# Exploring a minibinder for a Nostoc tetratricopeptide repeat protein

The target is a tetratricopeptide repeat protein from an unclassified Nostoc, possibly a single domain of it.

Target sequence: MVEIVGRTSLIVAAGIYHELGEVAKLQGNLDFAKQLYYKALQIYEDKEDWYNASDEYQGLGEIAKLKKNFDEAIVYFQKALDIRIELKISNKISATLIEYGKTLEQQNNYADALQFYIQVLCNDIKHRHNEEWIYEDIQCLARMLQQLGESQFQAIWREATSEECAGEFREAIWAARDRLETES

Starting minibinder: MDDDDDDDDRNRRPRSLRELVLKTGNSEVIEKLAEVVEKAEEDDSVDPDDILDTFFDIAFSFLS

Backbone model:
Amino acid sequence: MVEIVGRTSLIVAAGIYHELGEVAKLQGNLDFAKQLYYKALQIYEDKEDWYNASDEYQGLGEIAKLKKNFDEAIVYFQKALDIRIELKISNKISATLIEYGKTLEQQNNYADALQFYIQVLCNDIKHRHNEEWIYEDIQCLARMLQQLGESQFQAIWREATSEECAGEFREAIWAARDRLETES
Amino acid sequence: MDDDDDDDDRNRRPRSLRELVLKTGNSEVIEKLAEVVEKAEEDDSVDPDDILDTFFDIAFSFLS
């Protein structure tokens, strides 16, 4: 197996920057995390390593969202999403879509957030992602049902899927919405 | 614990590197590690193995 010595120093640095950025974010050191993600991103883009560059865009979007810079977060999530769709990385597509939707939700843009959450659910089902991912999707959808009401929710669902929200998904979403109302 | 649920796809994030950094848990340690990497990035002659060795030595010193 070939070990790439000269180029490895930059790739090693980028990987370390990424991991330090992840930890800094978990510790709430958001400005430092942003610097670290950006350093990794510059290396990955210069190397045309789009797979890893998309991870840095995702991290930058999450930092921007945590800082409540929602327009900035959307720009970064869109960049991550475009790359991940091009590369067909289904699990990472779902991760970006859900964070994009949550950003729109925090802007009180519930109709657009719902569009994204429907895409997350469809992508998770299509690619057989695990039940815990689908459970989170249901919780996100339930919040939109609560905010928009049943009529608007179903109108948007029909627009997105050409069908009514029905069956087991409807039962799960409505039950989750009912729990939200009793807990408040 | 279901840790033998080894998701090799998920282990693309080296368990030892991230877990090691998390176990140190200290922002001062994170800053020192970033400084090591910055110096290595600025010095084209730095051997990648030296970067990794220094990184792990510093991180391990905070675990003991």

Every structure and binding outcome here is a computer prediction, not a measurement.

## 1. Is the P48→A variant predicted to bind the target worse?

No, better. The starting design has no reliable placement on the target, but with alanine in its fourth helix the binder settles, and A48 rests against the target's V12. Alanine suits a helix and offers a small nonpolar surface, either of which might help. This variant becomes the template, the best design so far and the basis for further replacements.

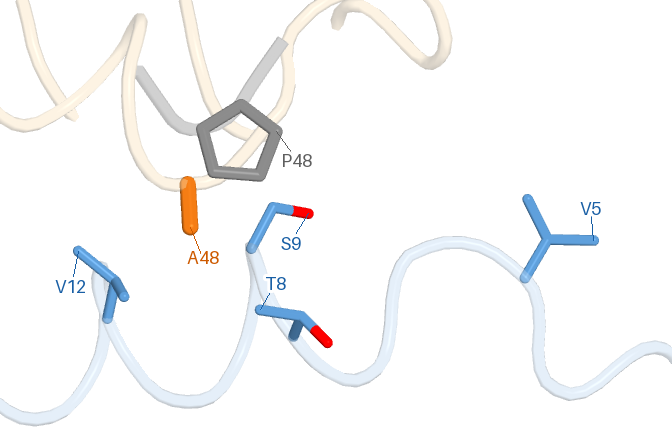
P48→A near the target's V5, T8, S9 and V12, with the old side chain gray, the new one orange and target residues blue. Each close-up shows one of several predicted models, with close polar atoms joined by dashes; the text counts only contacts that most of the models share.

## 2. Do N11→K, R15→K, S27→P and L33→I strengthen the binder's predicted hold?

Yes, they strengthen it. In helix 2, position 11 still has no lasting partner, while K15 now grazes the target's E19. In helix 3, P27 brushes the target's Q27, where serine brushed both Q27 and N29, and I33 keeps leucine's contact with the target's L20.

The binder's unchanged I30 also gains the target's A24. Helix 3 may sit more snugly, though no single replacement can take the credit. All four join the template.

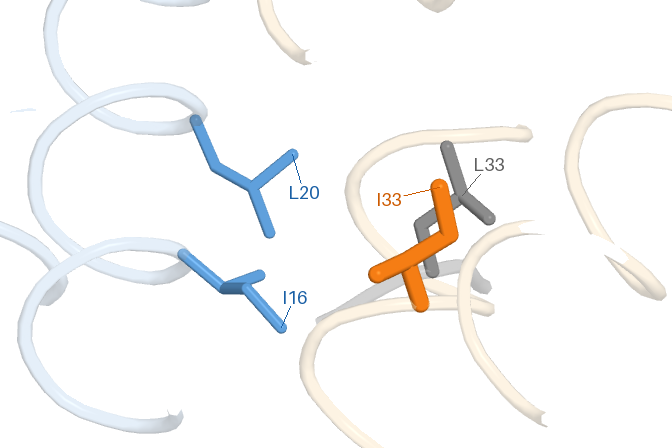
L33→I beside the target's I16 and L20.

## 3. Does the A59→V variant retain, exceed or fall short of the template's predicted binding?

It exceeds it. Neither alanine nor valine at this helix 4 position touches the target consistently, so the contacts offer no explanation. V59 is carried forward.

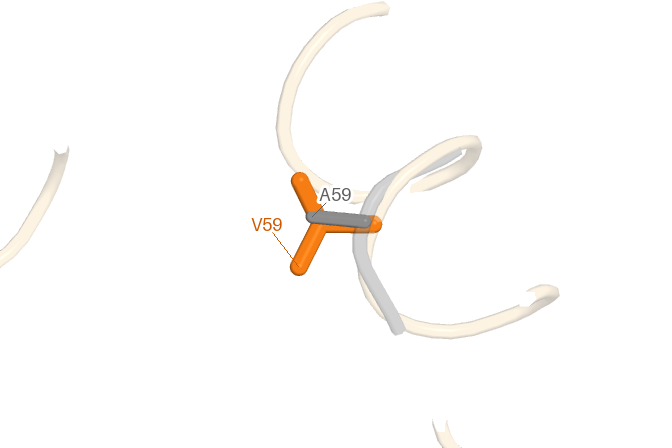
A59→V, with no target residue close enough to draw.

## 4. Is the D4→S variant expected to bind worse?

No, about equally. The binder's D4, in helix 1, hydrogen-bonds to the target's N91, whereas serine finds no stable partner. That bond apparently contributes little. The template keeps D4.

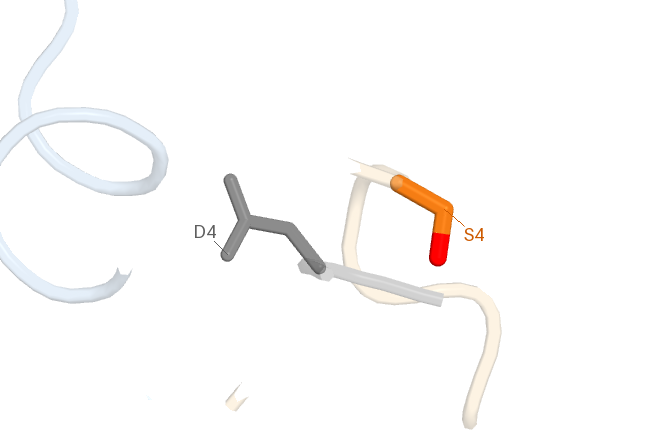
D4→S, with the old binder laid onto the new pose and no target residue near enough to show.

## 5. Does A48→P strengthen the modelled binding?

No, it gets far weaker. Restoring proline actually widens the contact, from the target's V12 alone to T8, S9 and V12. But proline has no backbone amide hydrogen and restricts the chain's geometry, so it may seat helix 4 poorly. Touching more of the target does not guarantee a better fit, and A48 stays.

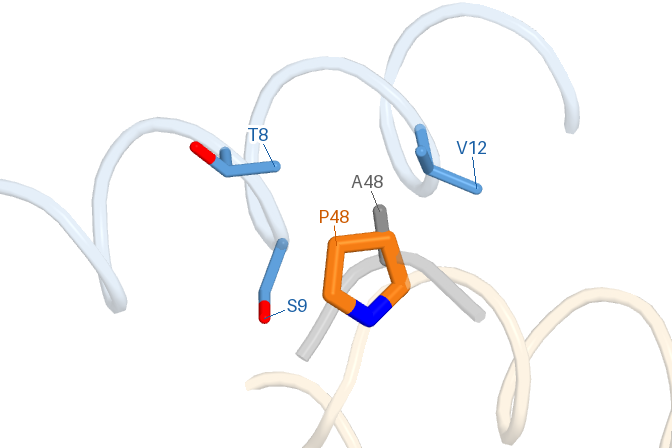
A48→P against the target's T8, S9 and V12.

## 6. With D47→T and F55→A, does predicted binding match, exceed or fall short of the template's?

It exceeds it. The binder's loop residue D47 only skims the target's S9, while threonine, uncharged and carrying a methyl group, lies against the target's V5. In helix 4, swapping phenylalanine for alanine reduces the packing on the target's I16 to a light touch.

The binder also shifts, bringing its R12 against the target's I11 and V12, and its R13 against G15. Shedding charge or bulk could allow this new seating, but the two effects cannot be separated. Both replacements enter the template.

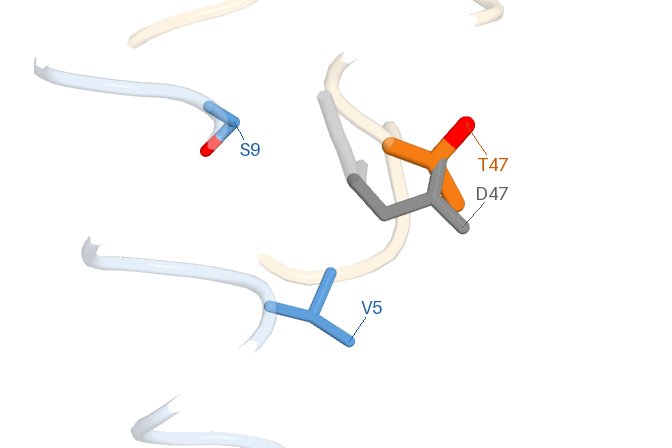
D47→T near the target's V5 and S9.

## 7. Is the variant with D3→K, R18→Y, L22→F and A55→L predicted to bind worse?

Yes, far worse, and the model can no longer place it with confidence. In the template, helix 2's R18 lies along the target's E19, E22 and V23, forming a salt bridge with E19, and L22 nestles against the target's V23 and L26. The binder's D3 has no regular partner, and its A55 just reaches the target's I16.

Tyrosine cannot make that salt bridge, and larger side chains at 22 and 55 may crowd the interface. Any of these could contribute. None of the replacements is kept.

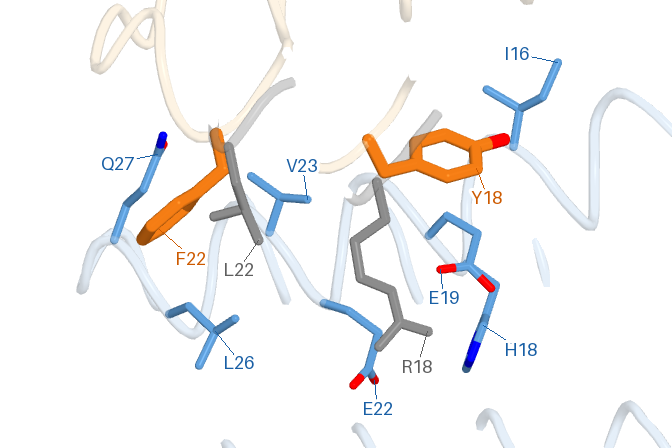
R18→Y and L22→F near the target's I16, H18, E19, E22, V23, L26 and Q27.

## 8. Do I30→V and E38→D tighten the predicted hold on the target?

Yes, they tighten it. Both shorten a side chain in helix 3. V30 gives up the target's A24 but keeps the hydrophobic cluster of L20, V23 and F32. D38 preserves glutamate's backbone hydrogen bond with the target's Y17 and its salt bridge with the target's K39, and adds a further hydrogen bond to Y17.

Helix 2 changes partners too. The binder's R10 meets the target's I11, K11 hydrogen-bonds to N52 and K15 settles against E19, while the contacts its R12 and R13 gained earlier disappear. The added bond to Y17 is a plausible benefit, although neither replacement is tested alone. This is the new template.

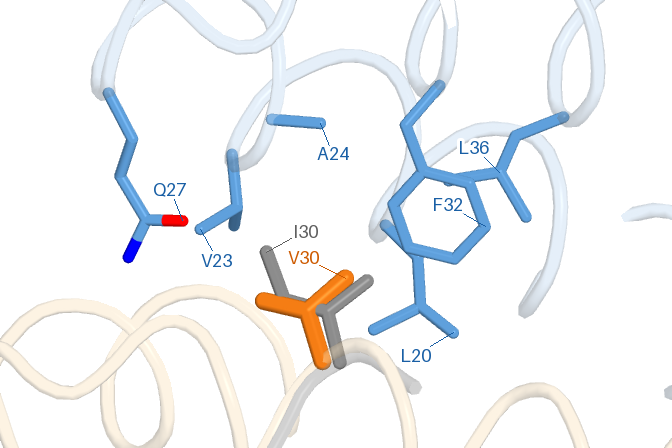
I30→V among the target's L20, V23, A24, Q27, F32 and L36.

## 9. Does the variant with L22→V and E31→L keep, surpass or fall short of the template's modelled binding?

It falls short. The shorter V22 still touches the target's V23 but loses L26. In helix 3, L31 lies against the target's F32 just as glutamate does, so the extra hydrophobicity brings no new partner.

The binder's R13 picks up the target's H18 and a salt bridge with D55, but its R10 loses the target's I11 and its K15 loses E19. Either replacement could be responsible, and both are dropped.

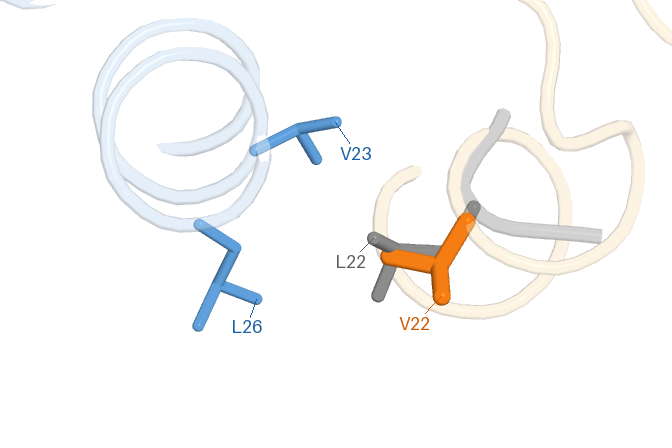
L22→V beside the target's V23 and L26.

## 10. Is the P27→V variant expected to bind the target worse?

Yes, worse. The binder's P27 sits against the target's Q27, while valine only brushes Q27 and N29. Proline often fits well at the start of a helix, and here it may hold helix 3 in position.

The effects reach well beyond the site. The binder's R10, K11 and K15 lose the target's I11, N52 and E19, respectively. New contacts from its M1 to the target's W133, and its R13 to H18 and N52, evidently do not compensate. P27 stays.

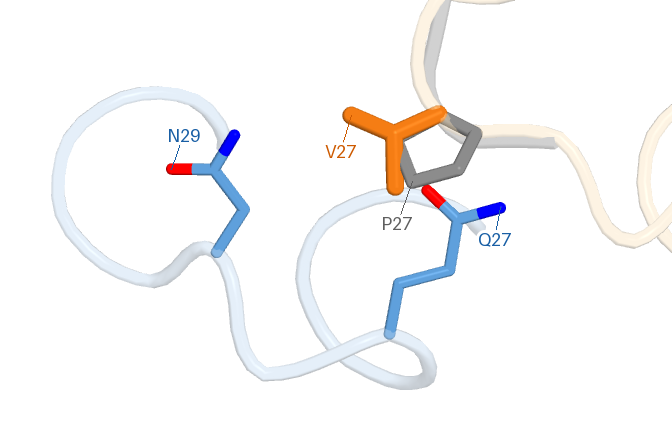
P27→V near the target's Q27 and N29.

## 11. Do P14→A, L17→H, L22→I and V37→E strengthen predicted binding?

No, it becomes far weaker, with no dependable pose. All four original residues make nonpolar contacts. From helix 2, P14 covers the target's G15 and I16, L17 meets I16, and L22 meets V23 and L26. From helix 3, V37 rests on the target's A13, I16 and Y17.

Putting polar histidine and charged glutamate around the target's I16 is probably costly, though the individual effects are unknown. The template is unchanged.

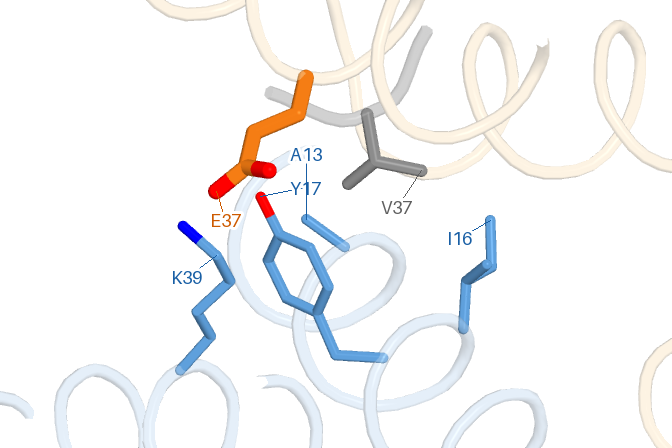
V37→E, with the variant laid onto the earlier design's pose, near the target's A13, I16, Y17 and K39.

## 12. With R10→K, P27→I, E41→D and L52→I, is predicted binding retained, exceeded or reduced?

It is greatly reduced, and the binder shifts. R10 lies across the target's T8, I11 and V12, whereas lysine merely grazes Y51. Helix 3's E41 packs against and hydrogen-bonds to the target's Y17, but the shorter aspartate only skims L10 and Y17. In helix 4, I52 keeps the target's V12 and loses I16.

I27 adds the target's A24 to Q27, and the binder's R18 trades V23 for E22, while K11 and K15 lose their partners. Even chemically conservative swaps can apparently disturb the fit when combined. None is adopted.

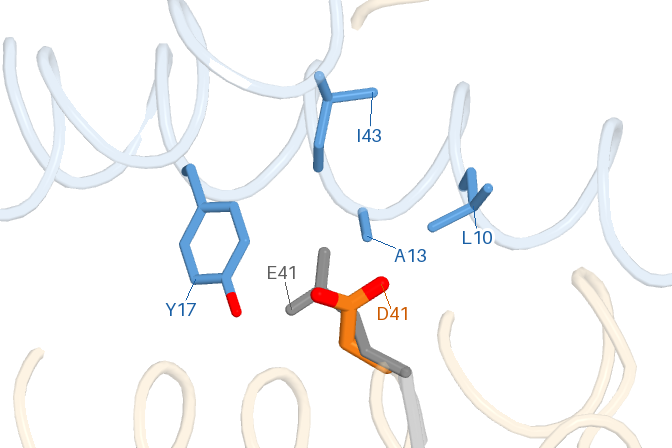
E41→D near the target's L10, A13, Y17 and I43.

## 13. Is the D5→E variant predicted to bind worse?

No, about equally. Neither residue makes lasting contact with the target from helix 1, and the charge is the same, so little change is unsurprising. The template keeps D5.

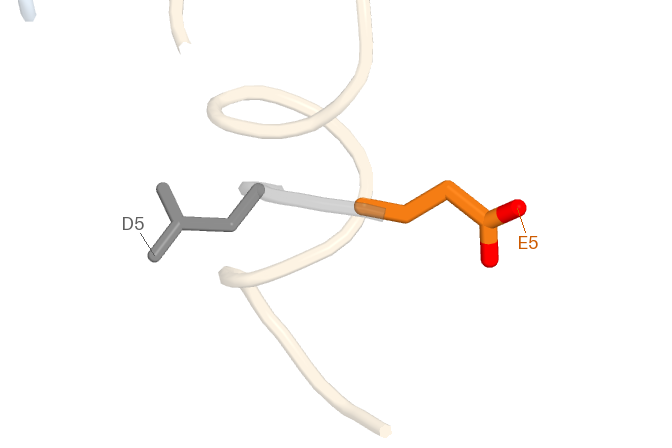
D5→E, with the old binder laid onto the new pose and no target residue within drawing range.

## 14. Do P27→H, E41→W, T47→Y and L52→Y improve the computed hold?

No, it weakens sharply. Each new ring does find a surface. H27 keeps the target's Q27, Y52 keeps V12 and I16, and Y47 reaches V5, where threonine now only brushes S9. W41 lies against the target's L10 and I43 but abandons Y17 and its hydrogen bond.

Meanwhile the binder's P14 moves from the target's I16 to E19, its R10 loses I11 and its K15 loses E19. The combined bulk may push helix 2 out of place. All four are discarded.

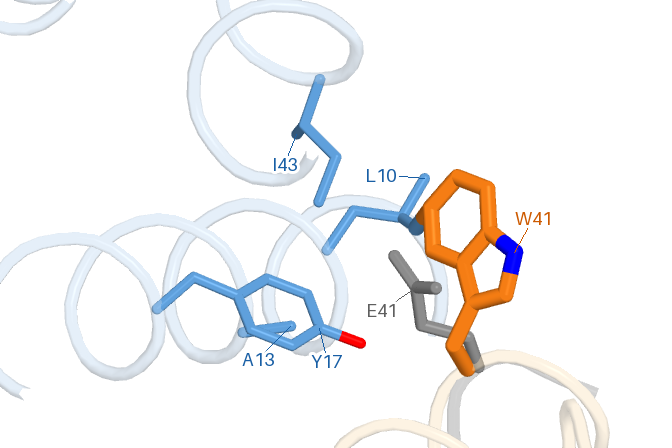
E41→W near the target's L10, A13, Y17 and I43.

## 15. Does the variant with L22→V and E41→V retain, exceed or fall short of the template's predicted binding?

It roughly retains it. V22 again keeps the target's V23 and loses L26. V41 cannot hydrogen-bond to the target's Y17, but it stays against the ring and adds L10, so nonpolar packing may substitute for the bond.

This hints that E31→L is the costlier change in variant 9, unless V41 is offsetting a penalty from V22 here. With no clear gain, the template stands.

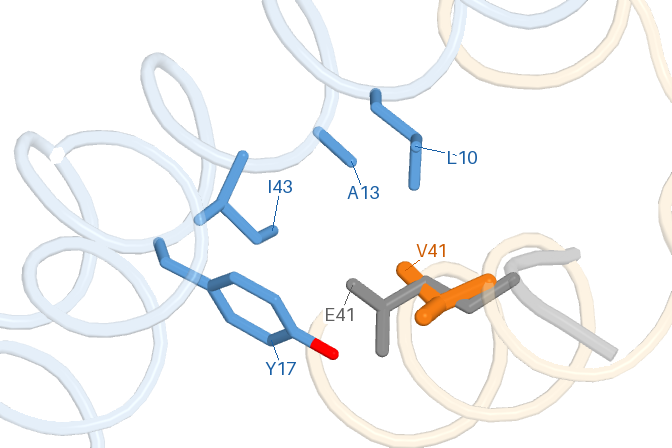
E41→V near the target's L10, A13, Y17 and I43.

## 16. Is the variant with P27→R and A48→D expected to bind worse?

Yes, worse, despite new hydrogen bonds. R27 keeps the target's Q27 and bonds to its backbone. D48 keeps alanine's current partners, the target's T8 and V12, and adds S9 with a bond to its backbone.

However, the binder shifts. Its R12 and R13 move onto the target's I11, H18 and E19, as its R10, K11 and K15 lose I11, N52 and E19. Placing a charge beside the target's V12, or giving up the rigid proline, may outweigh the new bonds. Neither replacement is kept.

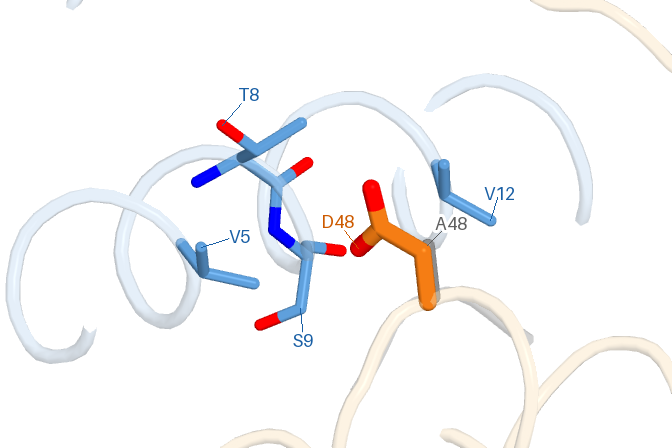
A48→D near the target's V5, T8, S9 and V12.

## 17. Do A48→V and L52→I strengthen the modelled hold?

No, it gets much weaker. V48 keeps the target's V12 but loses T8. I52 only grazes V12 and loses I16, both of which leucine packs against. The binder's R18 gains the target's E22, but its R10 loses I11, K11 loses N52 and P14 loses G15.

Both new side chains branch close to the backbone, which is less favorable in a helix and may spoil helix 4's fit. Their separate effects are unresolved, and the template remains as it is.

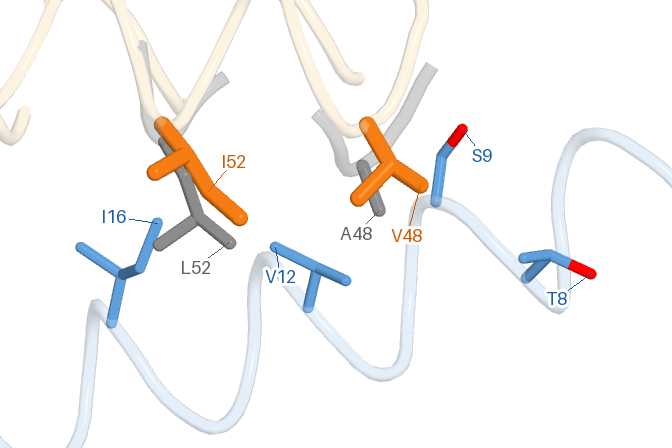
A48→V and L52→I near the target's T8, S9, V12 and I16.

## The resulting design

The best design is variant 8, which carries N11→K, R15→K, S27→P, I30→V, L33→I, E38→D, D47→T, P48→A, F55→A and A59→V. It is predicted to bind far better than the starting design, with a confidently modelled interface.

Final sequence: MDDDDDDDDRKRRPKSLRELVLKTGNPEVVEKIAEVVDKAEEDDSVTADDILDTAFDIVFSFLS

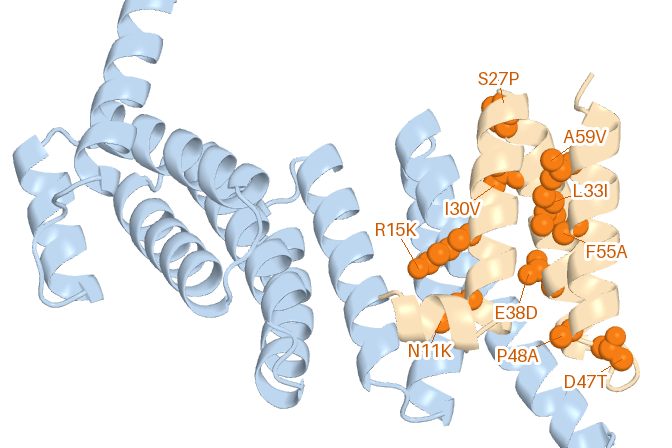
The whole final complex, with the target pale blue, the binder pale orange and side chains that differ from the start as orange spheres.

## What this target wants

The predictions favor nonpolar side chains of modest size along the target's V12, I16, L20 and V23. The binder supplies P14, L17, V21 and L22 from helix 2, V30, I33 and V37 from helix 3, and A48 and L52 from helix 4. The evidence from single replacements is clearest for alanine over proline at 48, and proline over valine at 27, beside the target's Q27. Valine at 59 also helps, without a steady contact.

Around this core, the favored design pairs the binder's R18 with the target's E19, its D38 with the target's Y17 and K39, and its K11 with the target's N52. Its R10 lies across the target's T8, I11 and V12, its K15 against E19 and its E31 against F32. Position 41 appears to need contact with the target's Y17, through glutamate or, at least alongside V22, valine. Helix 1 tolerates the small changes tried at 4 and 5.

The predictions argue against proline at 48 and giving up P27. More tentatively, since these replacements come in groups, they disfavor polar residues at 17 and 37, anything larger than alanine at 48, replacing L52, losing R18's charge and adding several bulky rings at once. New contacts offer little when they come at the expense of the binder's existing fit.